# Side-chain substitutions in a minibinder against an Acetobacteraceae methyltransferase-domain protein

The target was a methyltransferase type 11 domain-containing protein from Acetobacteraceae.

Target sequence: MNDLHGFHPHSFTVASTESDTTFHSRRPAGPMLDQGALTAITALYRTLLPEDGNILDIMAGPDSHLPPDMEFDSVIGIGVNTQALDSNPRLTDRVVEDINETPDLPLADESMDAALLCDVVPYLRQPTQVFRDIARVLQPGGLIIITFGDRFIPQKATALWQALDEGDRRRMLSILLQRAGFGPVDNGNVTPAPEDLFWHDAVHAMTARRPDIL

Starting binder sequence: MEEYDVEKYSEEIKEILREMIENLKEHMPENWKKEWVEKYGKSIIREFTIQYIKGLKKELKKLARENGYKVNDKKFDKVFEKIKKELLKEFLEN

Predicted structure:
Amino acid sequence: MNDLHGFHPHSFTVASTESDTTFHSRRPAGPMLDQGALTAITALYRTLLPEDGNILDIMAGPDSHLPPDMEFDSVIGIGVNTQALDSNPRLTDRVVEDINETPDLPLADESMDAALLCDVVPYLRQPTQVFRDIARVLQPGGLIIITFGDRFIPQKATALWQALDEGDRRRMLSILLQRAGFGPVDNGNVTPAPEDLFWHDAVHAMTARRPDIL
Amino acid sequence: MEEYDVEKYSEEIKEILREMIENLKEHMPENWKKEWVEKYGKSIIREFTIQYIKGLKKELKKLARENGYKVNDKKFDKVFEKIKKELLKEFLEN
């Protein structure tokens, strides 16, 4: 029968053999999203994030795109580039770690209210284990927010990501989230007006909650 | 060198920004999940208004300098901050 329901063994391989640490130390960190798209992501965070919550920024860079007037109890950034993390003014805690090499997060069970994956899912080589560990560190009812656009860095994006269109990318992520134990996935996207001066990149968003039930 | 009189054009500047926000509203998603659609729509208006103001202010200062005017940053900030408050009230409090 059709094996399109499973993942090919090489689905999450990438073209570059450089470590993420080496690759990103030579190239500026940041999402492949324009200012309008990042503004739409900031607006999504204002909508969904709990005030005074504990926020985890996965594969964090120099900007977490958080609303500047929202206060959080903690913002923990986990990423590979020390200088990028140090320059991020919103982080209360910084962890220099390559989650593609060590997908076990150095955080306690049920310690976080939300986890943010802003334009990082194309580059996850062990996404099932990463999503499962995110579920572990989230409180019951805790929120995962995944955002991405249409552009990506080909040298570091997985083979599967590059082969899929936008709809199939969302379907793949839904499967991975469900396998990691997340509840129902909410989908959406926002597409810029054709003539907008600042916003040309569509934003695809997916959210899910860790189940309350144990 | 003459100083650009940004206060003189405050109503035209406001109308340009209003039209940008109205265009944004025409393209906001209506099919997002209902429990967050309205709240997200208001958040988009808020965050994009701030960005439109930053962008237009920067561009107007650039054009004023290119046309030989002196730019008073404090007056620009005052005018645009007033416009921001008025537009956010107009679009978010009704």
């Amino acid at each position: 029968m059709n094996d399109l329901h499973g993942f090919h063994p090489h689905s999450f391989t990438v073209a570059s053999t450089e470590s993420d640490t080496t690759f990103h130390s030579r190239r500026p960190a940041g999402p492949m999203l324009d200012q309008g798209a990042l503004t739409a992501i900031t607006a999504l965070y204002r909508t969904l994030l709990p005030e005074d919550g504990n926020i985890l920024d996965i594969m964090a860079g120099p900007d977490s795109h958080l609303p500047p007037d929202m206060e959080f109890d903690s913002v923990i950034g986990i990423g590979v580039n020390t200088q990028a993390l140090d320059s991020n003014p919103r982080l209360t805690d910084r962890v220099v770690e390559d989650i593609n090499e060590t997908p076990d997060l150095p955080l306690a069970d049920e310690s976080m209210d939300a986890a943010l994956l802003c334009d990082v899912v194309p580059y996850l080589r062990q996404p099932t284990q990463v999503f499962r560990d995110i579920a572990r560190v989230l409180q019951p009812g805790g929120l995962i927010i995944i955002t991405f656009g249409d552009r990506f860095i080909p040298q570091k994006a997985t083979a599967l990501w590059q082969a899929l269109d936008e709809g199939d990318r969302r379907r793949m992520l839904s499967i991975l989230l469900q396998r990691a134990g997340f509840g129902p996935v909410d989908n959406g996207n926002v597409t810029p007006a054709p003539e907008d001066l600042f916003w040309h990149d569509a934003v695809h968003a997916m959210t899910a909650r860790r189940p309350d039930i144990l | 060198m003459e100083e650009y009189d940004v206060e003189k054009y405050s109503e035209e500047i406001k109308e340009i920004l209003r039209e940008m926000i109205e265009n944004l509203k025409e393209h906001m998603p209506e099919n997002w999940k209902k429990e967050w659609v309205e709240k997200y729509g208001k958040s988009i208006i808020r965050e994009f208004t701030i960005q439109y103001i930053k962008g237009l202010k920067k561009e107007l200062k650039k054009l004023a300098r290119e046309n030989g005017y002196k730019v008073n940053d404090k007056k620009f900030d005052k005018v645009f901050e007033k416009i921001k408050k008025e537009l956010l009230k107009e679009f978010l409090e009704n």

All structures and binding outcomes described here were predicted computationally, not measured.

## 1. R46P, E47M and F48L

The variant combining R46P, E47M and F48L, in the binder's second helix, scored far below the starting sequence. Binder Arg46 had lain against target Arg46, Glu47 had formed a salt bridge with that same target arginine, and Phe48 had rested on target Gly36, Thr39, Ala40 and Trp199. The variant could not be placed reliably on the target. Proline may have disturbed the helix, but the three effects could not be separated.

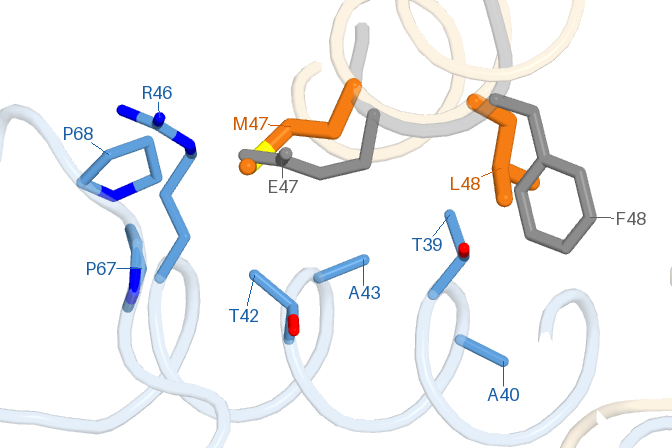
E47M and F48L overlaid on the parent's pose near target Thr39, Ala43 and Arg46, with old side chains gray, new ones orange and target residues blue. Only one of the repeated predictions is pictured each time, with dashes for its possible hydrogen bonds; the description keeps to bonds found in a majority of the models.

## 2. Y40Q and E47G

Together, Y40Q and E47G were predicted to be deleterious. Binder Tyr40 had hydrogen-bonded to the backbone of target Ala40 and covered Ala43, Leu44 and Thr47, of which glutamine retained only Thr47. Gly47 gave up the salt bridge and the packing against target Thr42 and Ala43. The binder shifted, and its new contacts with the target loop around Thr191 and Pro194 apparently did not compensate.

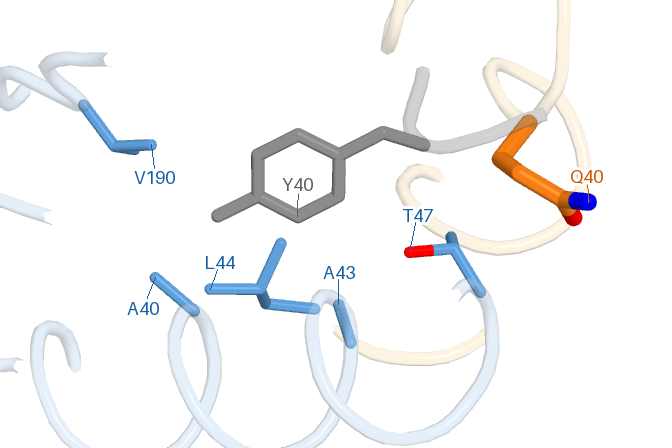
Y40Q beside target Ala40, Ala43, Leu44 and Thr47.

## 3. S43R and E47P

The pair S43R and E47P came out far behind in the prediction. Binder Ser43 had touched target Ala43 and Arg46 and hydrogen-bonded to Thr47. Arginine bonded to the backbone of target Arg46 instead and lost Ala43, while Pro47 only grazed the surface and made no salt bridge. Proline lacks the amide hydrogen that sustains a helix, so it was a plausible cause, though not an isolated one.

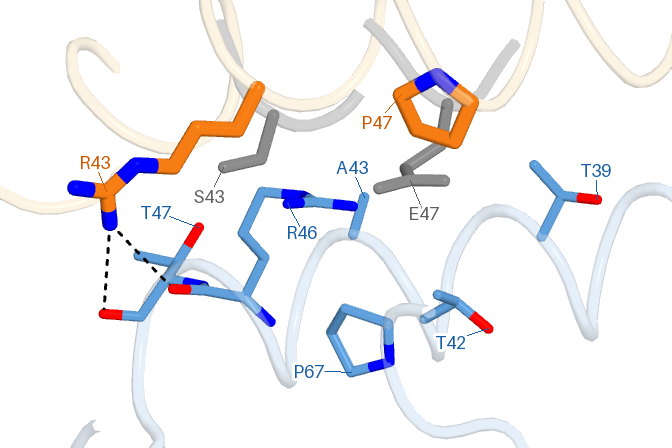
S43R and E47P near target Thr39, Ala43, Arg46 and Thr47.

## 4. Y40F and Q51F

With Y40F and Q51F, the binder scored far above the starting sequence. Phe40 lacked the tyrosine's hydrogen bond but kept target Ala43, Leu44 and Thr47 and added Val190. Where binder Gln51 had met only target Thr39, Phe51 also reached Gln35, Gly36, Phe198 and Trp199, spanning a helix and an aromatic loop. Greater burial of nonpolar surface probably explained the gain, although neither substitution was tested alone. This variant became the parent sequence.

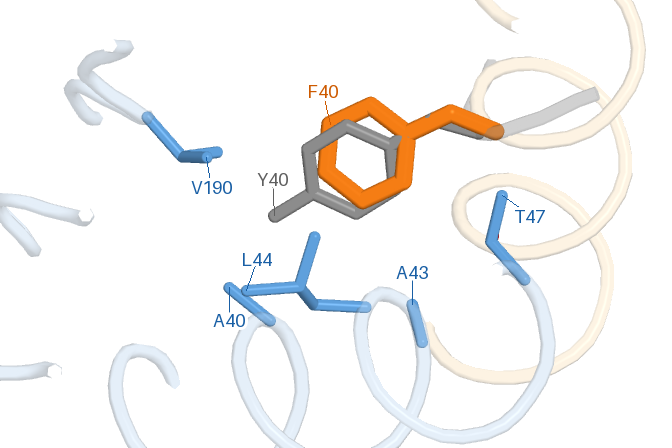
Y40F among target Ala40, Ala43, Leu44, Thr47 and Val190.

## 5. F40N and E47R

F40N with E47R was computed to be strongly unfavorable. No dependable binding arrangement emerged, leaving only the old contacts to reason from. Asparagine replaced a ring that had covered the largely nonpolar patch around target Leu44 and Val190, and binder Arg47 put a positive charge where glutamate had paired with target Arg46. Lost packing, charge repulsion or both could have been responsible.

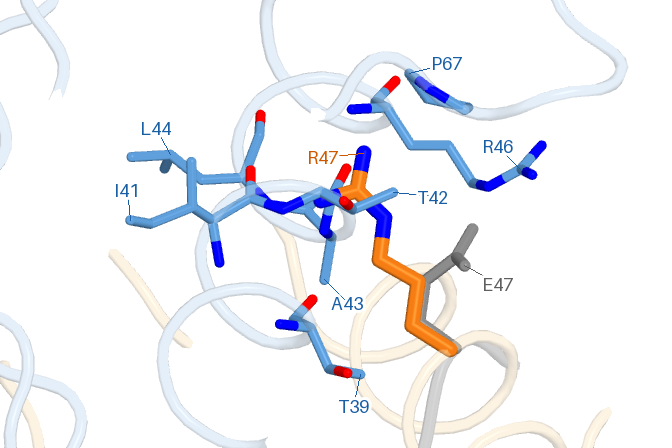
E47R overlaid on the parent's pose near target Thr42, Ala43 and Arg46.

## 6. F40A

On its own, F40A scored below the parent sequence. Alanine still touched target Thr47 but fell short of Ala43, Leu44 and Val190, and nearby binder Trp32 lost target Gly188 and Ala205. This suggested that the ring at position 40 both covered the patch and helped organize its neighbors.

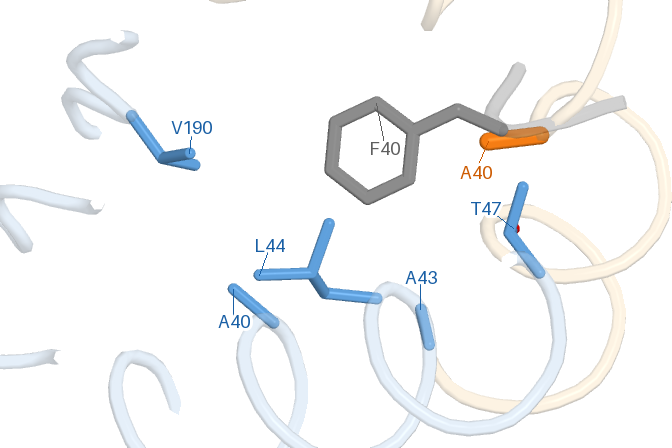
F40A facing target Ala43, Leu44, Thr47 and Val190.

## 7. F48T

The single substitution F48T was predicted to be highly deleterious. Binder Phe48 had stretched from target Gly36, Thr39 and Ala40 across to Trp199, whereas threonine met only the tryptophan. Binder Ser43 also lost its hydrogen bond to target Thr47. Small residues such as glycine and alanine leave room on a helix face, which a short, polar side chain was probably unable to fill.

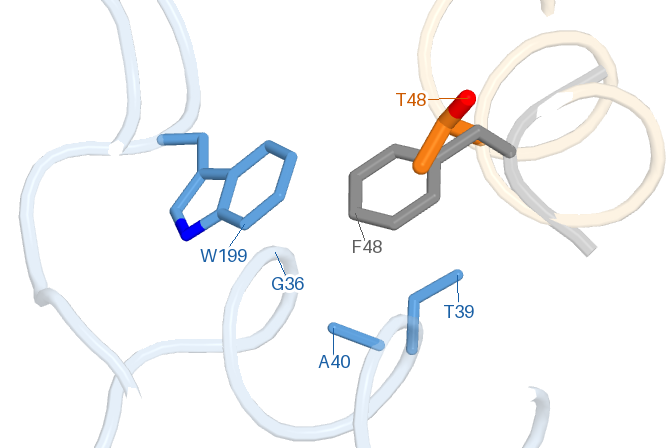
F48T beside target Gly36, Thr39, Ala40 and Trp199.

## 8. K39L

K39L was predicted to be neutral and was not retained. Binder Lys39 had lain against target Thr47 and hydrogen-bonded to its backbone, while leucine made only glancing contact. The bond evidently contributed little, perhaps because water can readily replace such a polar partner.

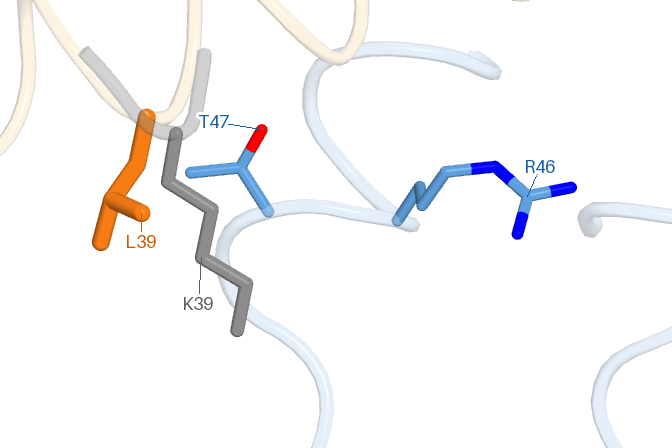
K39L near target Arg46 and Thr47.

## 9. R46E

The charge reversal R46E scored level with the parent sequence, which was kept. Binder Arg46 had sat near the like charge of target Arg46, but had also packed against it and formed a salt bridge with target Asp69. Glutamate merely brushed the target arginine. Relief of repulsion may have been offset by the lost interactions.

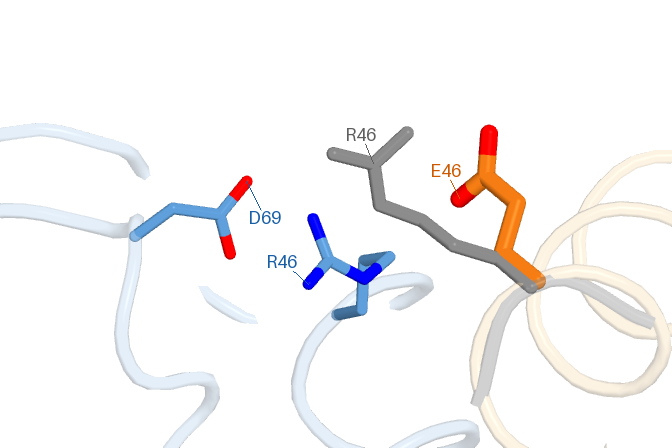
R46E near target Arg46 and Asp69.

## 10. M20S and Y52L

The variant carrying M20S and Y52L came out behind in the prediction. Met20, in the binder's first helix, had leaned on target Phe198, whereas serine scarcely reached Leu197. Leu52 lay against target Leu197 and Phe198 but could not reproduce the hydrogen bond from Tyr52 to target Asp196. Either the reduced nonpolar cover or the missing hydroxyl might have loosened the hold on this loop.

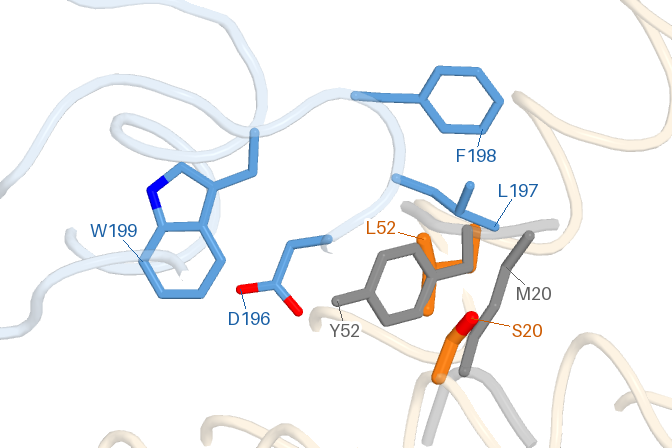
Y52L and M20S beside target Asp196, Leu197, Phe198 and Trp199.

## 11. F48I

F48I scored far below the parent sequence. Isoleucine preserved contact with target Thr39 and Trp199 but lost Gly36 and Ala40, and binder Trp36 came away from target Leu44 and Thr47. Hydrophobicity alone therefore seemed insufficient at position 48. A flat ring could probably lie against the target helix in a way that a shorter, branched side chain could not.

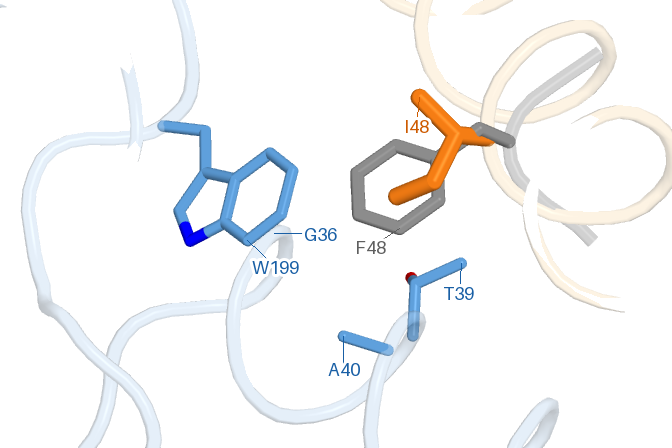
F48I beside target Gly36, Thr39, Ala40 and Trp199.

## 12. S43H and F48S

In combination, S43H and F48S were computed to be very unfavorable. Binder His43 remained against target Ala43, Arg46 and Thr47, but without the serine's hydrogen bond. Ser48 made only faint contact with target Thr39 and Trp199. The earlier single substitutions at position 48 suggested that removing the ring could suffice for such a loss, leaving the effect of histidine unknown.

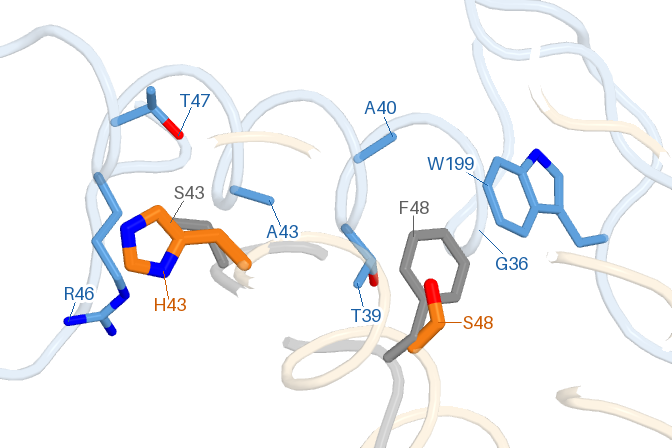
S43H and F48S along target Gly36, Thr39, Ala43, Thr47 and Trp199.

## 13. W32I and F48Y

The prediction placed the variant with W32I and F48Y behind the parent sequence. Trp32, in a binder loop, had covered target Leu44, Gly188, Asn189, Val190 and Ala205 and bonded to the Asn189 backbone; isoleucine made no lasting contact. Tyr48 kept the phenylalanine's partners and added hydrogen bonds to the backbone of target Gly36 and Ala40. Loss of the tryptophan seemed the likelier cause, though a cost of burying the hydroxyl could not be excluded.

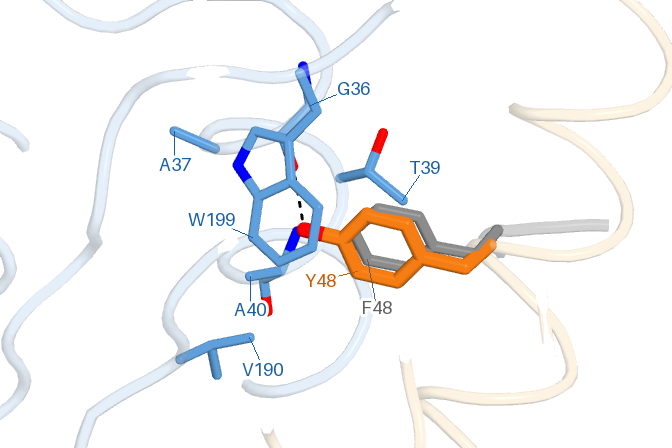
F48Y among target Gly36, Thr39, Ala40 and Trp199.

## 14. L56F

L56F was computed to be neither favorable nor unfavorable. Leucine and phenylalanine at this second-helix position both only skimmed target Phe198, although binder Leu24 regained contact with target Trp199. The site probably lay too far out for a ring to help, and Leu56 was kept.

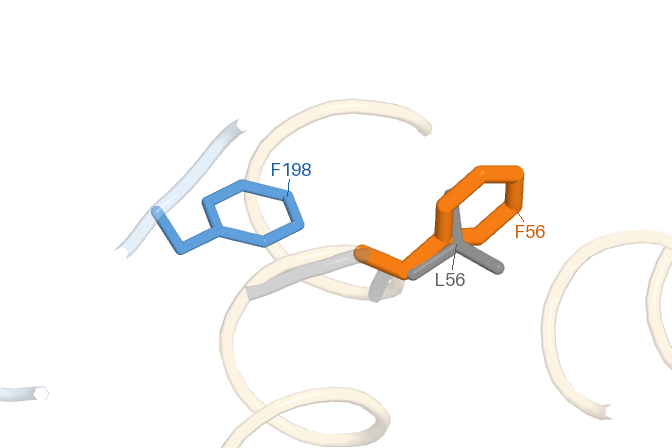
L56F near target Phe198.

## 15. I44M

I44M was predicted to be beneficial. Like the isoleucine, binder Met44 rested on target Ala40 and Ala43, but it also extended to Val190. Binder Leu24 picked up target Trp199, while Trp32 exchanged target Asn189 and Val190 for Asn187. The longer, flexible side chain presumably filled the space between the target's helix and strand more fully. This variant became the parent sequence.

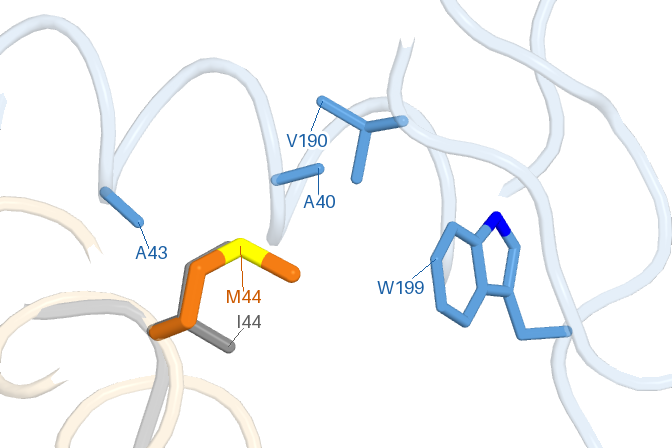
I44M among target Ala40, Ala43, Val190 and Trp199.

## 16. L24V, K39R and F40S

The triple variant L24V, K39R and F40S scored far below the new parent sequence. Binder Val24 no longer reached target Trp199, and Ser40 exchanged the ring's broad packing for a light touch on target Thr47. Arg39 reproduced the lysine's contacts with that threonine. The result agreed with F40A, but the shortening at position 24 may also have contributed.

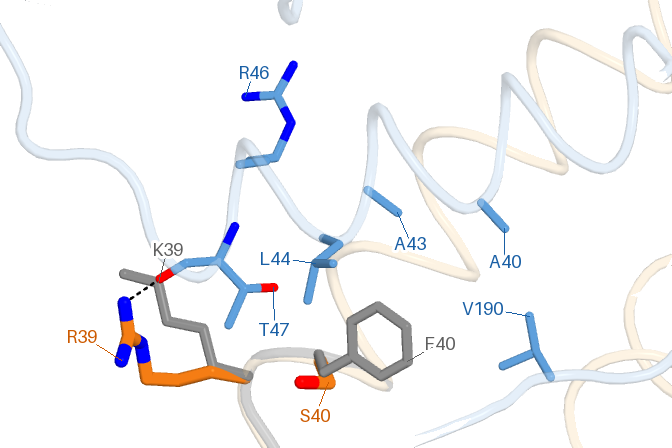
F40S and K39R near target Ala43, Leu44, Thr47 and Val190.

## 17. E35S and G55E

E35S with G55E came out even in the prediction, and neither was carried forward. Binder position 35 made no persistent target contact with either side chain. Glu55 lay against target Phe198, which glycine had hardly reached, and binder Trp32 recovered target Asn189 and Val190. Why these added contacts brought no gain was unclear.

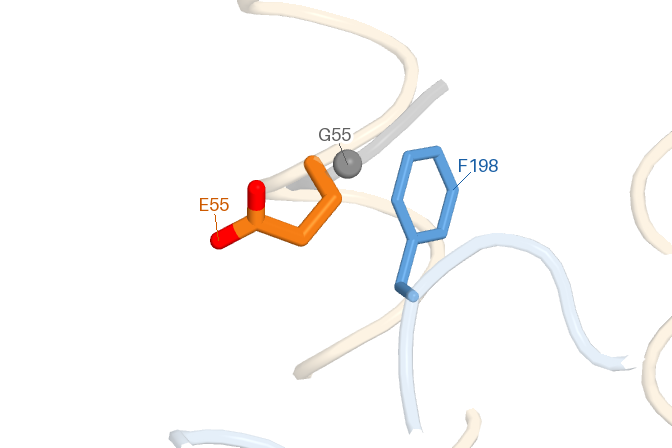
G55E beside target Phe198.

## 18. P29N, E30R and E47L

The variant with P29N, E30R and E47L came out ahead in the prediction and was adopted. Binder positions 29 and 30, at the end of the first helix, lost their marginal contacts around target Asn189. Leu47 kept the packing on target Thr42 and Ala43 without the salt bridge to Arg46, which was thus dispensable in this setting.

The binder also shifted: His27 formed hydrogen bonds to target Thr191 and the Pro192 backbone, while Trp32 left target Leu44, Asn187 and Gly188 for Val190. The gain might have come from nonpolar packing, the new pose or both, and no single substitution could be credited.

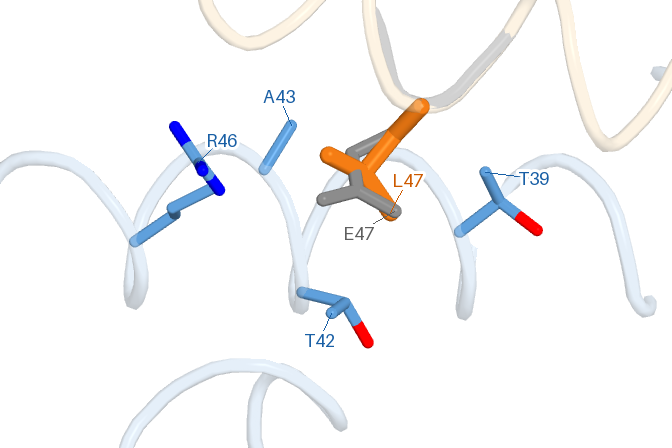
E47L near target Thr39, Thr42, Ala43 and Arg46, with the previous binder overlaid on the new pose.

## The final design and the target's preferences

The last variant was the best overall, scoring far above the starting sequence with a confidently predicted interface. It carried P29N, E30R, Y40F, I44M, E47L and Q51F.

Final binder sequence: MEEYDVEKYSEEIKEILREMIENLKEHMNRNWKKEWVEKFGKSMIRLFTIFYIKGLKKELKKLARENGYKVNDKKFDKVFEKIKKELLKEFLEN

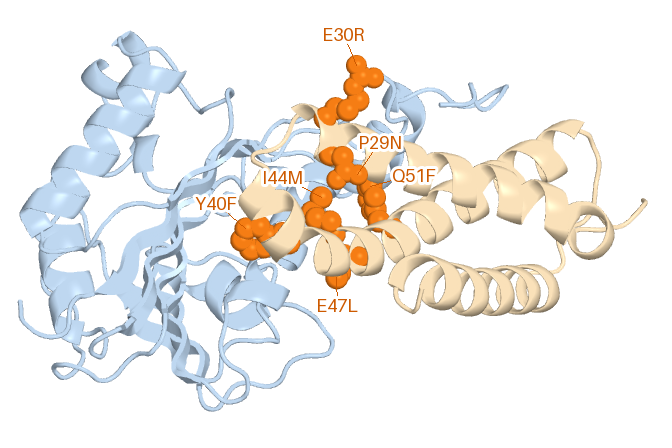
The final complex, with the target pale blue, the binder pale orange and side chains that differ from the start as orange spheres.

The predictions favored a nonpolar binder helix laid along the target helix from Gln35 to Leu48 and reaching the loop bearing Phe198 and Trp199. The clearest needs were aromatic rings at binder position 48, over target Gly36, Thr39, Ala40 and Trp199, and at position 40, near target Leu44 and Thr47. Methionine was preferred to isoleucine at position 44. Phe51 and Leu47 extended this face, though each was favored only in combination with other substitutions.

Around this core, the predictions supported keeping binder Trp32 against the target's Val190 strand, Met20 and Leu24 against its aromatic loop, and Tyr52 bonded to its Asp196, all on evidence from combined substitutions. The changes tried at binder positions 35, 55 and 56, like K39L and R46E, made little difference.

The main things to avoid, by these predictions, were small or polar side chains at binder position 40 and nonaromatic ones at 48, even hydrophobic isoleucine. Proline in the second helix, glycine or arginine at 47, and larger residues at 43 appeared only in variants that fell behind, although none was tested alone.